Researcher: How does this starting design, a 77-residue minibinder, sit on its target, a tRNA-binding protein from Acetobacteraceae?

Target: MEPDSGQPAFSTASDALDIRVGTVTQARLDAGVTQMWIDFGPQFGIRRTATKLSKRYKADQLIGSQVCAVVNPRPQVTSFNQVLALGMPDRSGEVVLIRPDQRVPDGGKLF

Starting design: SKKKVKDIKLEKKDGIYRVTFILEDENGNEEEKVFESKDEILAFEAYVKIRLGAQLLKAGEPASIIDSILAYFKAQQ

Predicted complex (target, then binder):
């Protein structure tokens, strides 16, 4: 194994968004807020987010599923959110997650 | 695009989250835009979505996309 020169990190470019896929390993639903812990692979680790999603999402359905997320939101003032899971409102205004249609490696970058 | 977005910030003061940015037109005139909320989740999402909108402007999308993003988040309050 080569010493530390080859380990990738999330992009730190100030204006460029870094969007990656991760697997939800833990989820908690409370009062209309969904908290998720998302594993972006061994090099990037687990990151957490809190977002408002469609009420159809249950914790056991989220765990094990993959989501797309912005991993470099640069949050200096947020207490819980490290990343933003991508979603869009459906016709009722409830937010639906954006996911890969088949499994891909955790930490994979959208381009 | 004739307009640019710059200086995008997310700040917290007295329990209020404030997203601010500068919208600069083709003549260099600047207008400060603001979104405020007590809801950390909503402000965080707005902040990230404005950053996405700024990149879309660089890619040639019309500046109205920024107004649409702001309108969406204001309507969620």
């Amino acid at each position: 194994m080569e010493p530390d020169s080859g380990q990738p990190a999330f992009s730190t470019a100030s204006d460029a968004l870094d969007i990656r896929v991760g697997t939800v390993t833990q989820a908690r639903l409370d009062a209309g807020v969904t908290q998720m812990w998302i594993d972006f692979g061994p090099q990037f680790g687990i990151r957490r987010t809190a977002t408002k999603l469609s009420k159809r999402y249950k914790a056991d359905q989220l765990i094990g599923s993959q989501v797309c997320a912005v991993v470099n939101p640069r949050p200096q003032v947020t207490s819980f959110n490290q990343v933003l899971a991508l979603g869009m409102p459906d016709r009722s205004g409830e937010v639906v997650l954006i996911r890969p249609d088949q499994r891909v490696p955790d930490g994979g970058k959208l381009f | 695009s004739k307009k640019k977005v710059k200086d995008i910030k997310l700040e917290k003061k007295d329990g209020i989250y404030r997203v601010t940015f500068i919208l600069e037109d083709e003549n260099g005139n600047e207008e400060e835009k603001v979104f405020e909320s007590k809801d950390e989740i909503l402000a965080f999402e707005a902040y990230v979505k404005i950053r996405l909108g700024a990149q879309l402007l660089k890619a040639g999308e019309p500046a109205s996309i920024i107004d649409s993003i702001l309108a969406y988040f204001k309507a969620q309050q």

Modeller: Every structure and binding outcome here is a computational prediction, not an assay result. The binder's first helix supplies most of the interface. Its I41, F44 and V48 cover a largely nonpolar target surface including V33, A50, P73 and L84, while its D39, E40, E45 and R51 make polar contacts. The binder's strands rest L10, K12 and Y17 against target V77.

Researcher: What is the expected binding outcome of E40->K/F44->L/Y47->S/K49->H?

Modeller: Probably greatly diminished binding, with no reliable placement on the target. Binder E40 hydrogen-bonds to target S79, and binder F44 lies against target P73, P75, V83 and L84. Reversing a charge or shrinking that side chain could hurt, but the substitutions cannot be judged separately.

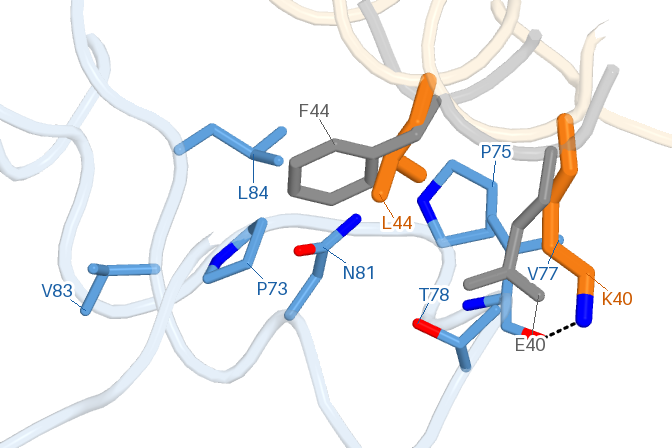
F44->L and E40->K near target P73, P75, T78 and L84, with old side chains gray, new ones orange and target residues blue. In every panel, a dashed line is a polar contact in that particular model; a bond that most other predictions lack is treated as absent in the text.

Researcher: Is D39->N/F44->I/E45->Y/Q55->H an improvement or a regression?

Modeller: A large predicted regression, with no dependable complex. Besides losing its F44 ring, the binder gives up the acids that form a salt bridge with target K52 and a hydrogen bond with target T51. Any of these might matter.

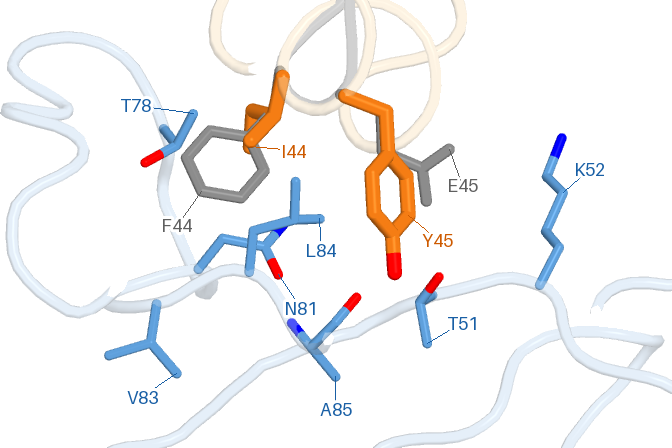
F44->I and E45->Y overlaid on the earlier pose, near target T51, V83 and L84.

Researcher: What does L10->K do to the strength of the complex?

Modeller: It is predicted to weaken it sharply, leaving the binder's position uncertain. The leucine touches target V77, and a charged lysine presumably suits that greasy contact poorly.

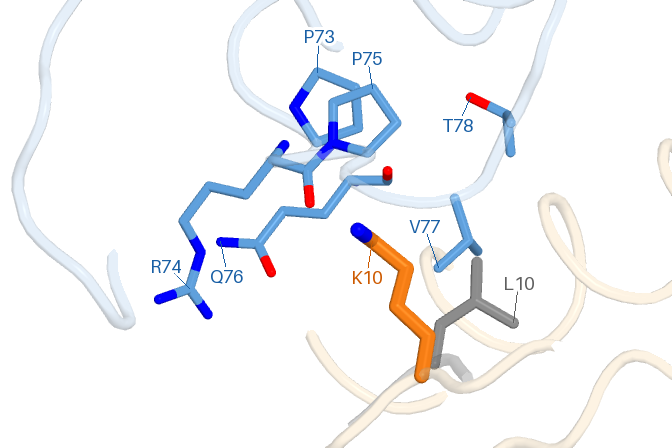
L10->K overlaid on the earlier pose, near target P75, Q76 and V77.

Researcher: Is T20->S/F44->I/I69->L/Y72->F likely to make the binder stickier?

Modeller: No, likely far less sticky, and no convincing arrangement emerges. Binder T20 and I69 have no lasting target contact, and its Y72 only grazes target P89 and V95. That makes losing the buried phenylalanine the main suspect, though it is not isolated.

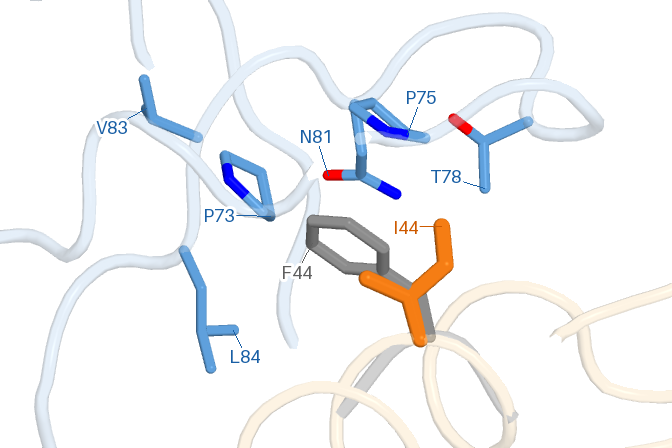
F44->I overlaid on the earlier pose, near target P73, P75 and L84.

Researcher: Summarise the binding consequence of Y47->R.

Modeller: Greatly reduced predicted binding, without a trustworthy pose. The tyrosine only brushes target P73 and R74, so its contacts hardly explain this. Repulsion from target R74 is one possibility.

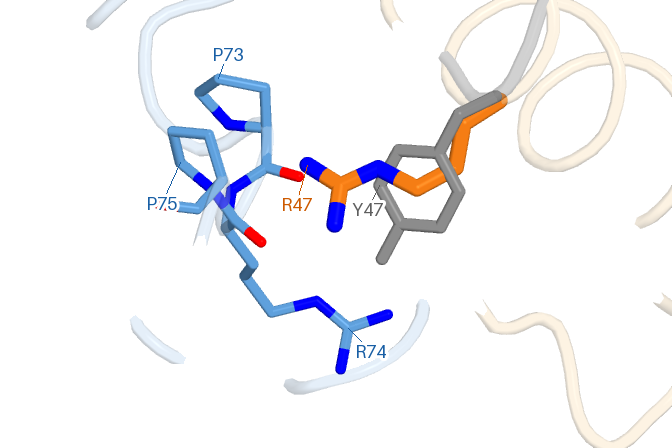
Y47->R overlaid on the earlier pose, near target P73, R74 and P75.

Researcher: How does F44->N change binding?

Modeller: It erodes predicted binding, and the binder finds no clear placement. A small polar amide probably cannot replace a broad ring against target P73, P75, V83 and L84. The earlier leucine and isoleucine mutants also lack that ring.

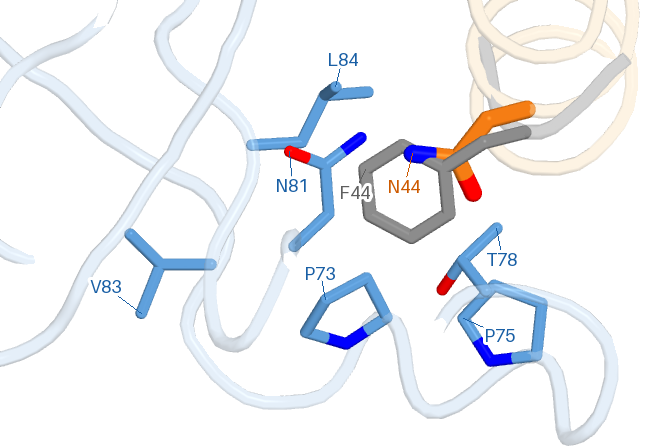
F44->N among target P73, P75, V83 and L84.

Researcher: What binding outcome is expected from L10->W?

Modeller: Probably unchanged binding, so the starting design remains the running best. Tryptophan keeps target V77 and reaches target P75. Binder I8 gains a backbone hydrogen bond with target S11, while binder E40 loses one to the backbone of target S79. Considering the lysine mutant, hydrophobic character seems to matter more here than size.

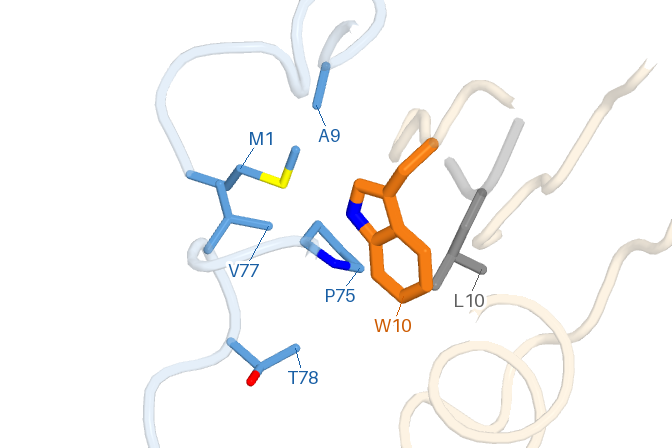
L10->W beside target P75 and V77.

Researcher: Is Y17->F an improvement or a regression?

Modeller: A predicted improvement, and it becomes the running best. The contacts do not explain why: removing the hydroxyl ends steady contact with target V77, and binder E40 loses its bond to the backbone of target S79.

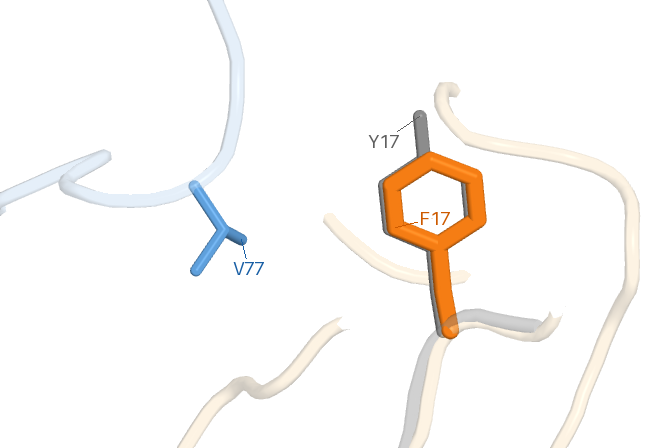
Y17->F beside target V77.

Researcher: What does G53->A do to the complex's strength?

Modeller: Nothing notable in the prediction, so it is not kept. Alanine generally suits a helix, but neither residue steadily touches the target. Binder E40 gains a hydrogen bond to the backbone of target F80, with no evident benefit.

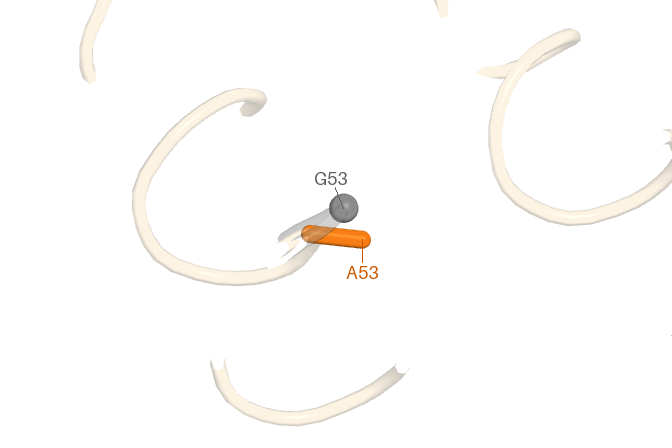
G53->A, with no target residue close enough to draw.

Researcher: Is D39->E/I41->N/R51->T/Q55->L likely to make the binder stickier?

Modeller: No, likely much less sticky. The salt bridge to target K52 disappears, and asparagine only skims target V33 and A50. Threonine touches target F10 but lacks arginine's hydrogen bonds to the backbone of target N72 and P73. Leucine lies against target D15, A16 and L17, without glutamine's bond to the last. Blame cannot be assigned to any single substitution.

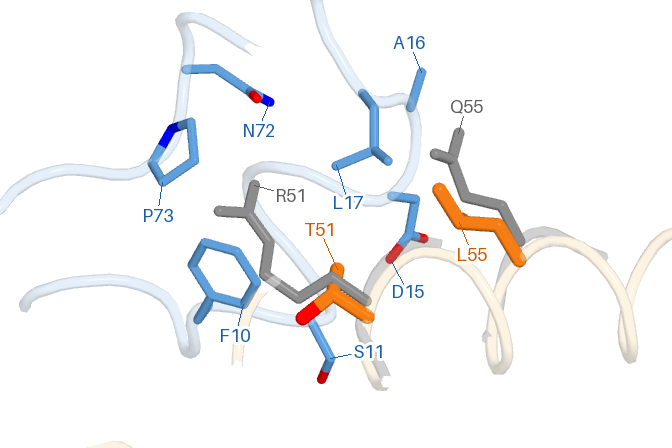
R51->T and Q55->L near target F10, A16, L17, N72 and P73.

Researcher: Summarise the binding consequence of F17->K/D39->G/F44->L/Y47->H.

Modeller: Severely reduced predicted binding, with no credible complex. The binder loses both its acid facing target K52 and its F44 ring. That fits the earlier mutants, although the other substitutions may contribute.

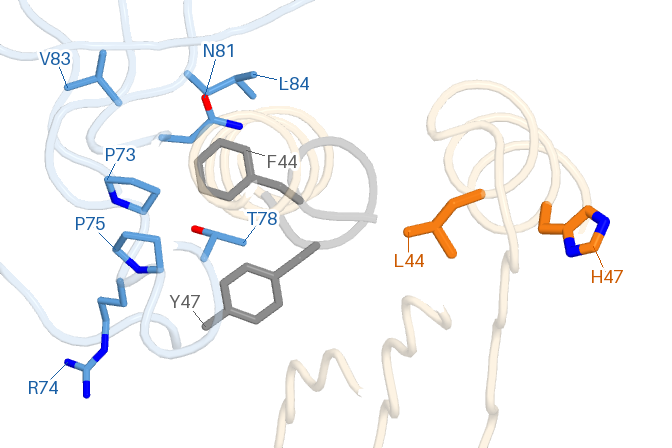
F44->L and Y47->H overlaid on the earlier pose, near target P73, R74, P75 and L84.

Researcher: How does R51->N change binding?

Modeller: It badly erodes predicted binding. Arginine lies along target L17 and hydrogen-bonds to the backbone of target N72 and P73, whereas asparagine merely grazes target T12. Binder E45 also loses target T51 and L84. Like threonine, asparagine is probably too short to reach those backbone carbonyls.

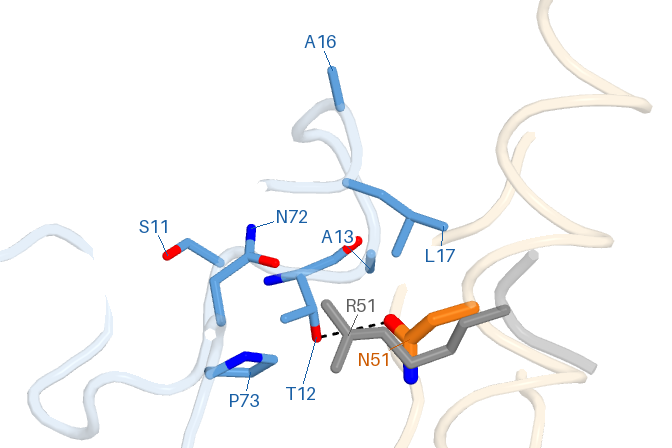
R51->N near target T12, L17, N72 and P73.

Researcher: What is the expected outcome of I41->L?

Modeller: Probably greatly diminished binding. Both side chains touch target V33 and A50, so the contacts offer no explanation. Isoleucine's branch close to the backbone may simply fit better.

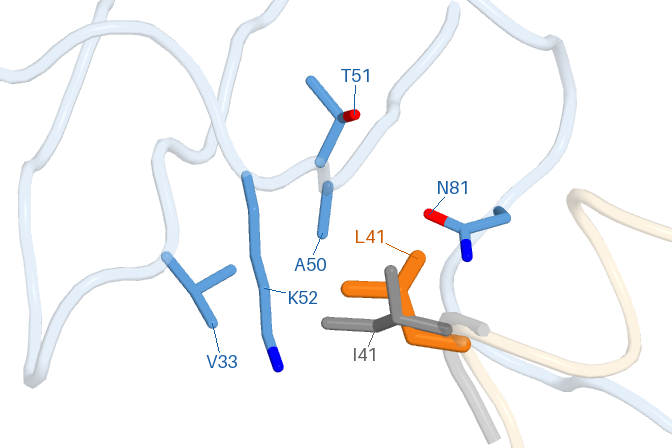
I41->L beside target V33, A50 and T51.

Researcher: Is E40->Y an improvement or a regression on the running best?

Modeller: A large predicted regression, with no well-defined pose. In the running best, the glutamate only lightly touches target T78 and S79. A bulky ring might crowd this loop, or the acid may matter more than its contacts suggest.

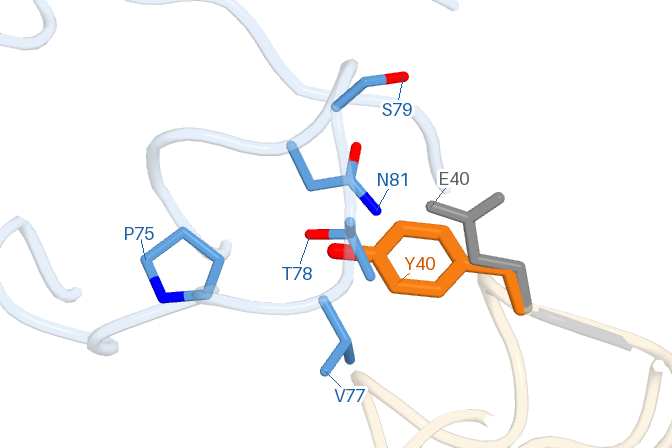
E40->Y overlaid on the earlier pose, near target T78, S79 and N81.

Researcher: What does K49->Y do to the strength of the complex?

Modeller: It strengthens the modelled complex and joins Y17->F in the running best. Lysine scarcely reaches target L84 and G87. Tyrosine settles against target L84 and L86 and hydrogen-bonds to the backbone of target G87. A ring with a polar tip seems well suited here, even though binder Q55 loses its bond to target L17.

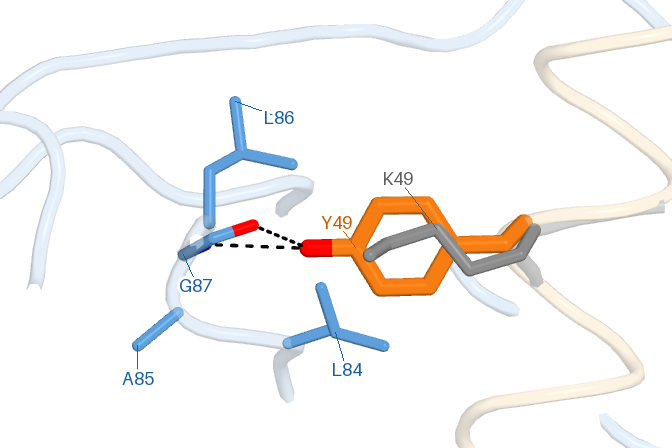
K49->Y beside target L84, L86 and G87.

Researcher: With that tyrosine in place, is I41->L likely to make the binder stickier?

Modeller: No, again likely far less sticky. This time leucine keeps target V33 but loses target A50, and binder E40 loses its hydrogen bond to target S79. The repeated result suggests that shape matters here as well as hydrophobicity.

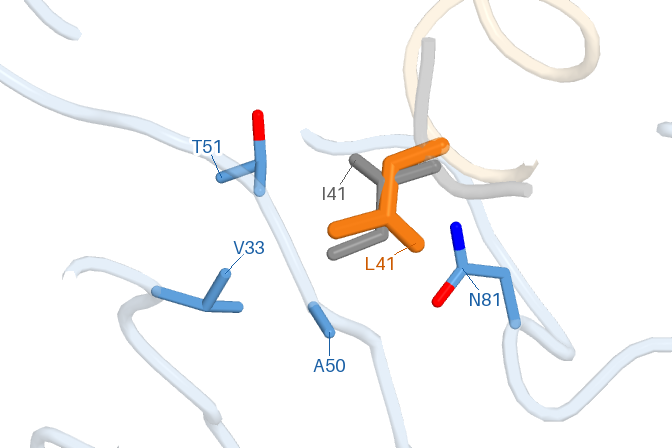
I41->L near target V33, A50 and N81.

Researcher: Summarise the binding consequence of Q55->E.

Modeller: Essentially unaltered predicted binding, so glutamine stays. Its hydrogen bond to the backbone of target D15 disappears, and glutamate makes no lasting contact. That bond appears dispensable.

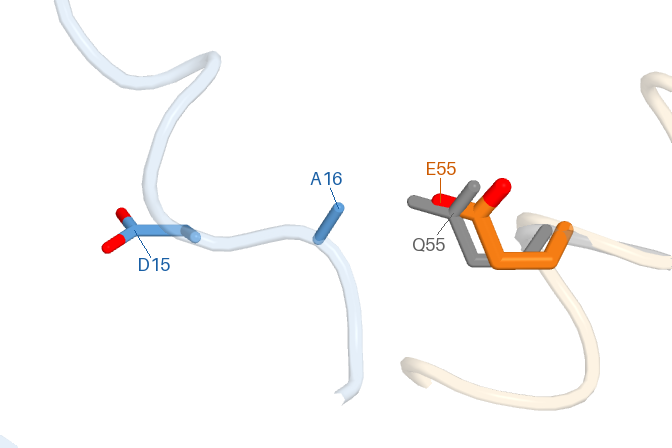
Q55->E near target D15 and A16.

Researcher: How does F17->Y/G53->A/E61->I/Y72->F change binding?

Modeller: It boosts predicted binding, and the whole set enters the running best. Binder F72 keeps the tyrosine's contact with target P89 and adds target V95, plausibly suiting that nonpolar patch. Binder I41 also gains target K52. The binder's restored Y17 just brushes target V77, while its A53 and I61 make no steady contact. No substitution can be credited alone, and G53->A by itself was neutral earlier.

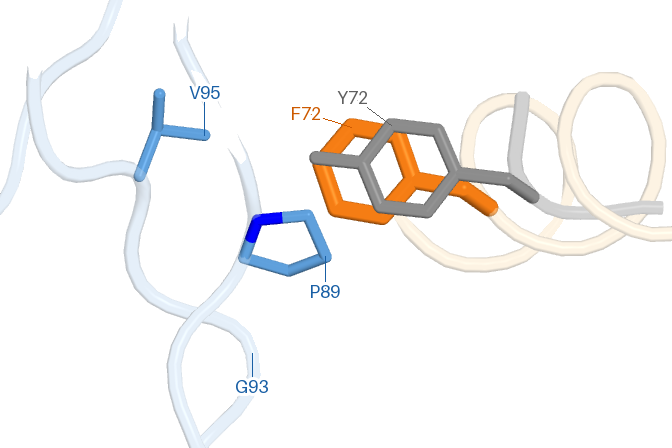
Y72->F beside target P89, G93 and V95.

Researcher: What is the expected binding outcome of E45->N?

Modeller: Probably greatly diminished binding. Asparagine still touches target L84 but loses the hydrogen bond to target T51, perhaps because it is shorter and uncharged. Binder E40 also loses its packing against target S79 and its bond to the backbone of target F80.

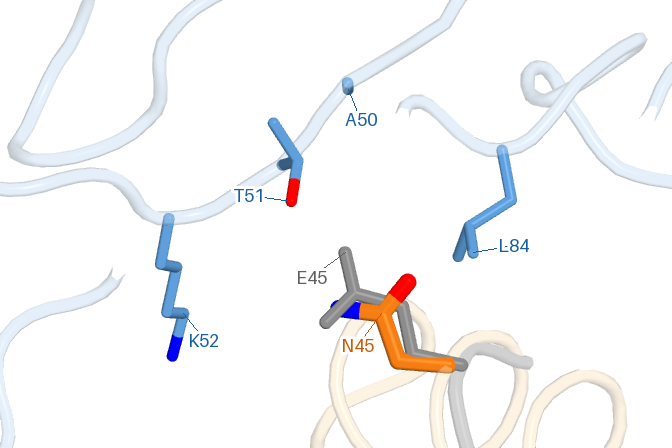
E45->N near target T51, K52 and L84.

Researcher: Which design is best overall?

Modeller: The one carrying K49->Y/G53->A/E61->I/Y72->F, with binder position 17 back to tyrosine. It is predicted to bind far better than the start, with a confidently modelled interface.

Final design: SKKKVKDIKLEKKDGIYRVTFILEDENGNEEEKVFESKDEILAFEAYVYIRLAAQLLKAGIPASIIDSILAFFKAQQ

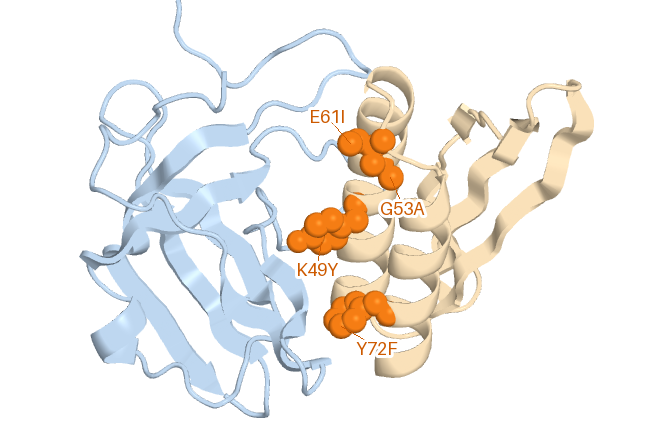
The final complex, target pale blue and binder pale orange, with side chains that differ from the start as orange spheres.

Researcher: What does this target want from a binder?

Modeller: The predictions favor a helix with a closely fitted hydrophobic face: binder I41 against target V33 and A50, and binder F44 against target P73, P75, V83 and L84. Binder V48 and L52 extend that face, though neither is varied here. Tyrosine at binder position 49 adds packing and a hydrogen bond to target G87.

Around this core, they favor the binder's long R51 reaching the backbone of target N72 and P73, its E45 bonding to target T51, and its E40 at target S79 and F80. Binder Y47 ends up against target P75 and Q76, and binder position 10 suits leucine or tryptophan beside target V77. The binder's D39 salt bridge to target K52 and its F72 on target P89 and V95 look useful, but those positions only change alongside others. Binder positions 53 and 55 tolerate alanine and glutamate, respectively.

On the binder, the predictions argue against positive charge at 10 or 47, tyrosine at 40, smaller side chains at 44, 45 or 51, and even the seemingly conservative leucine at 41.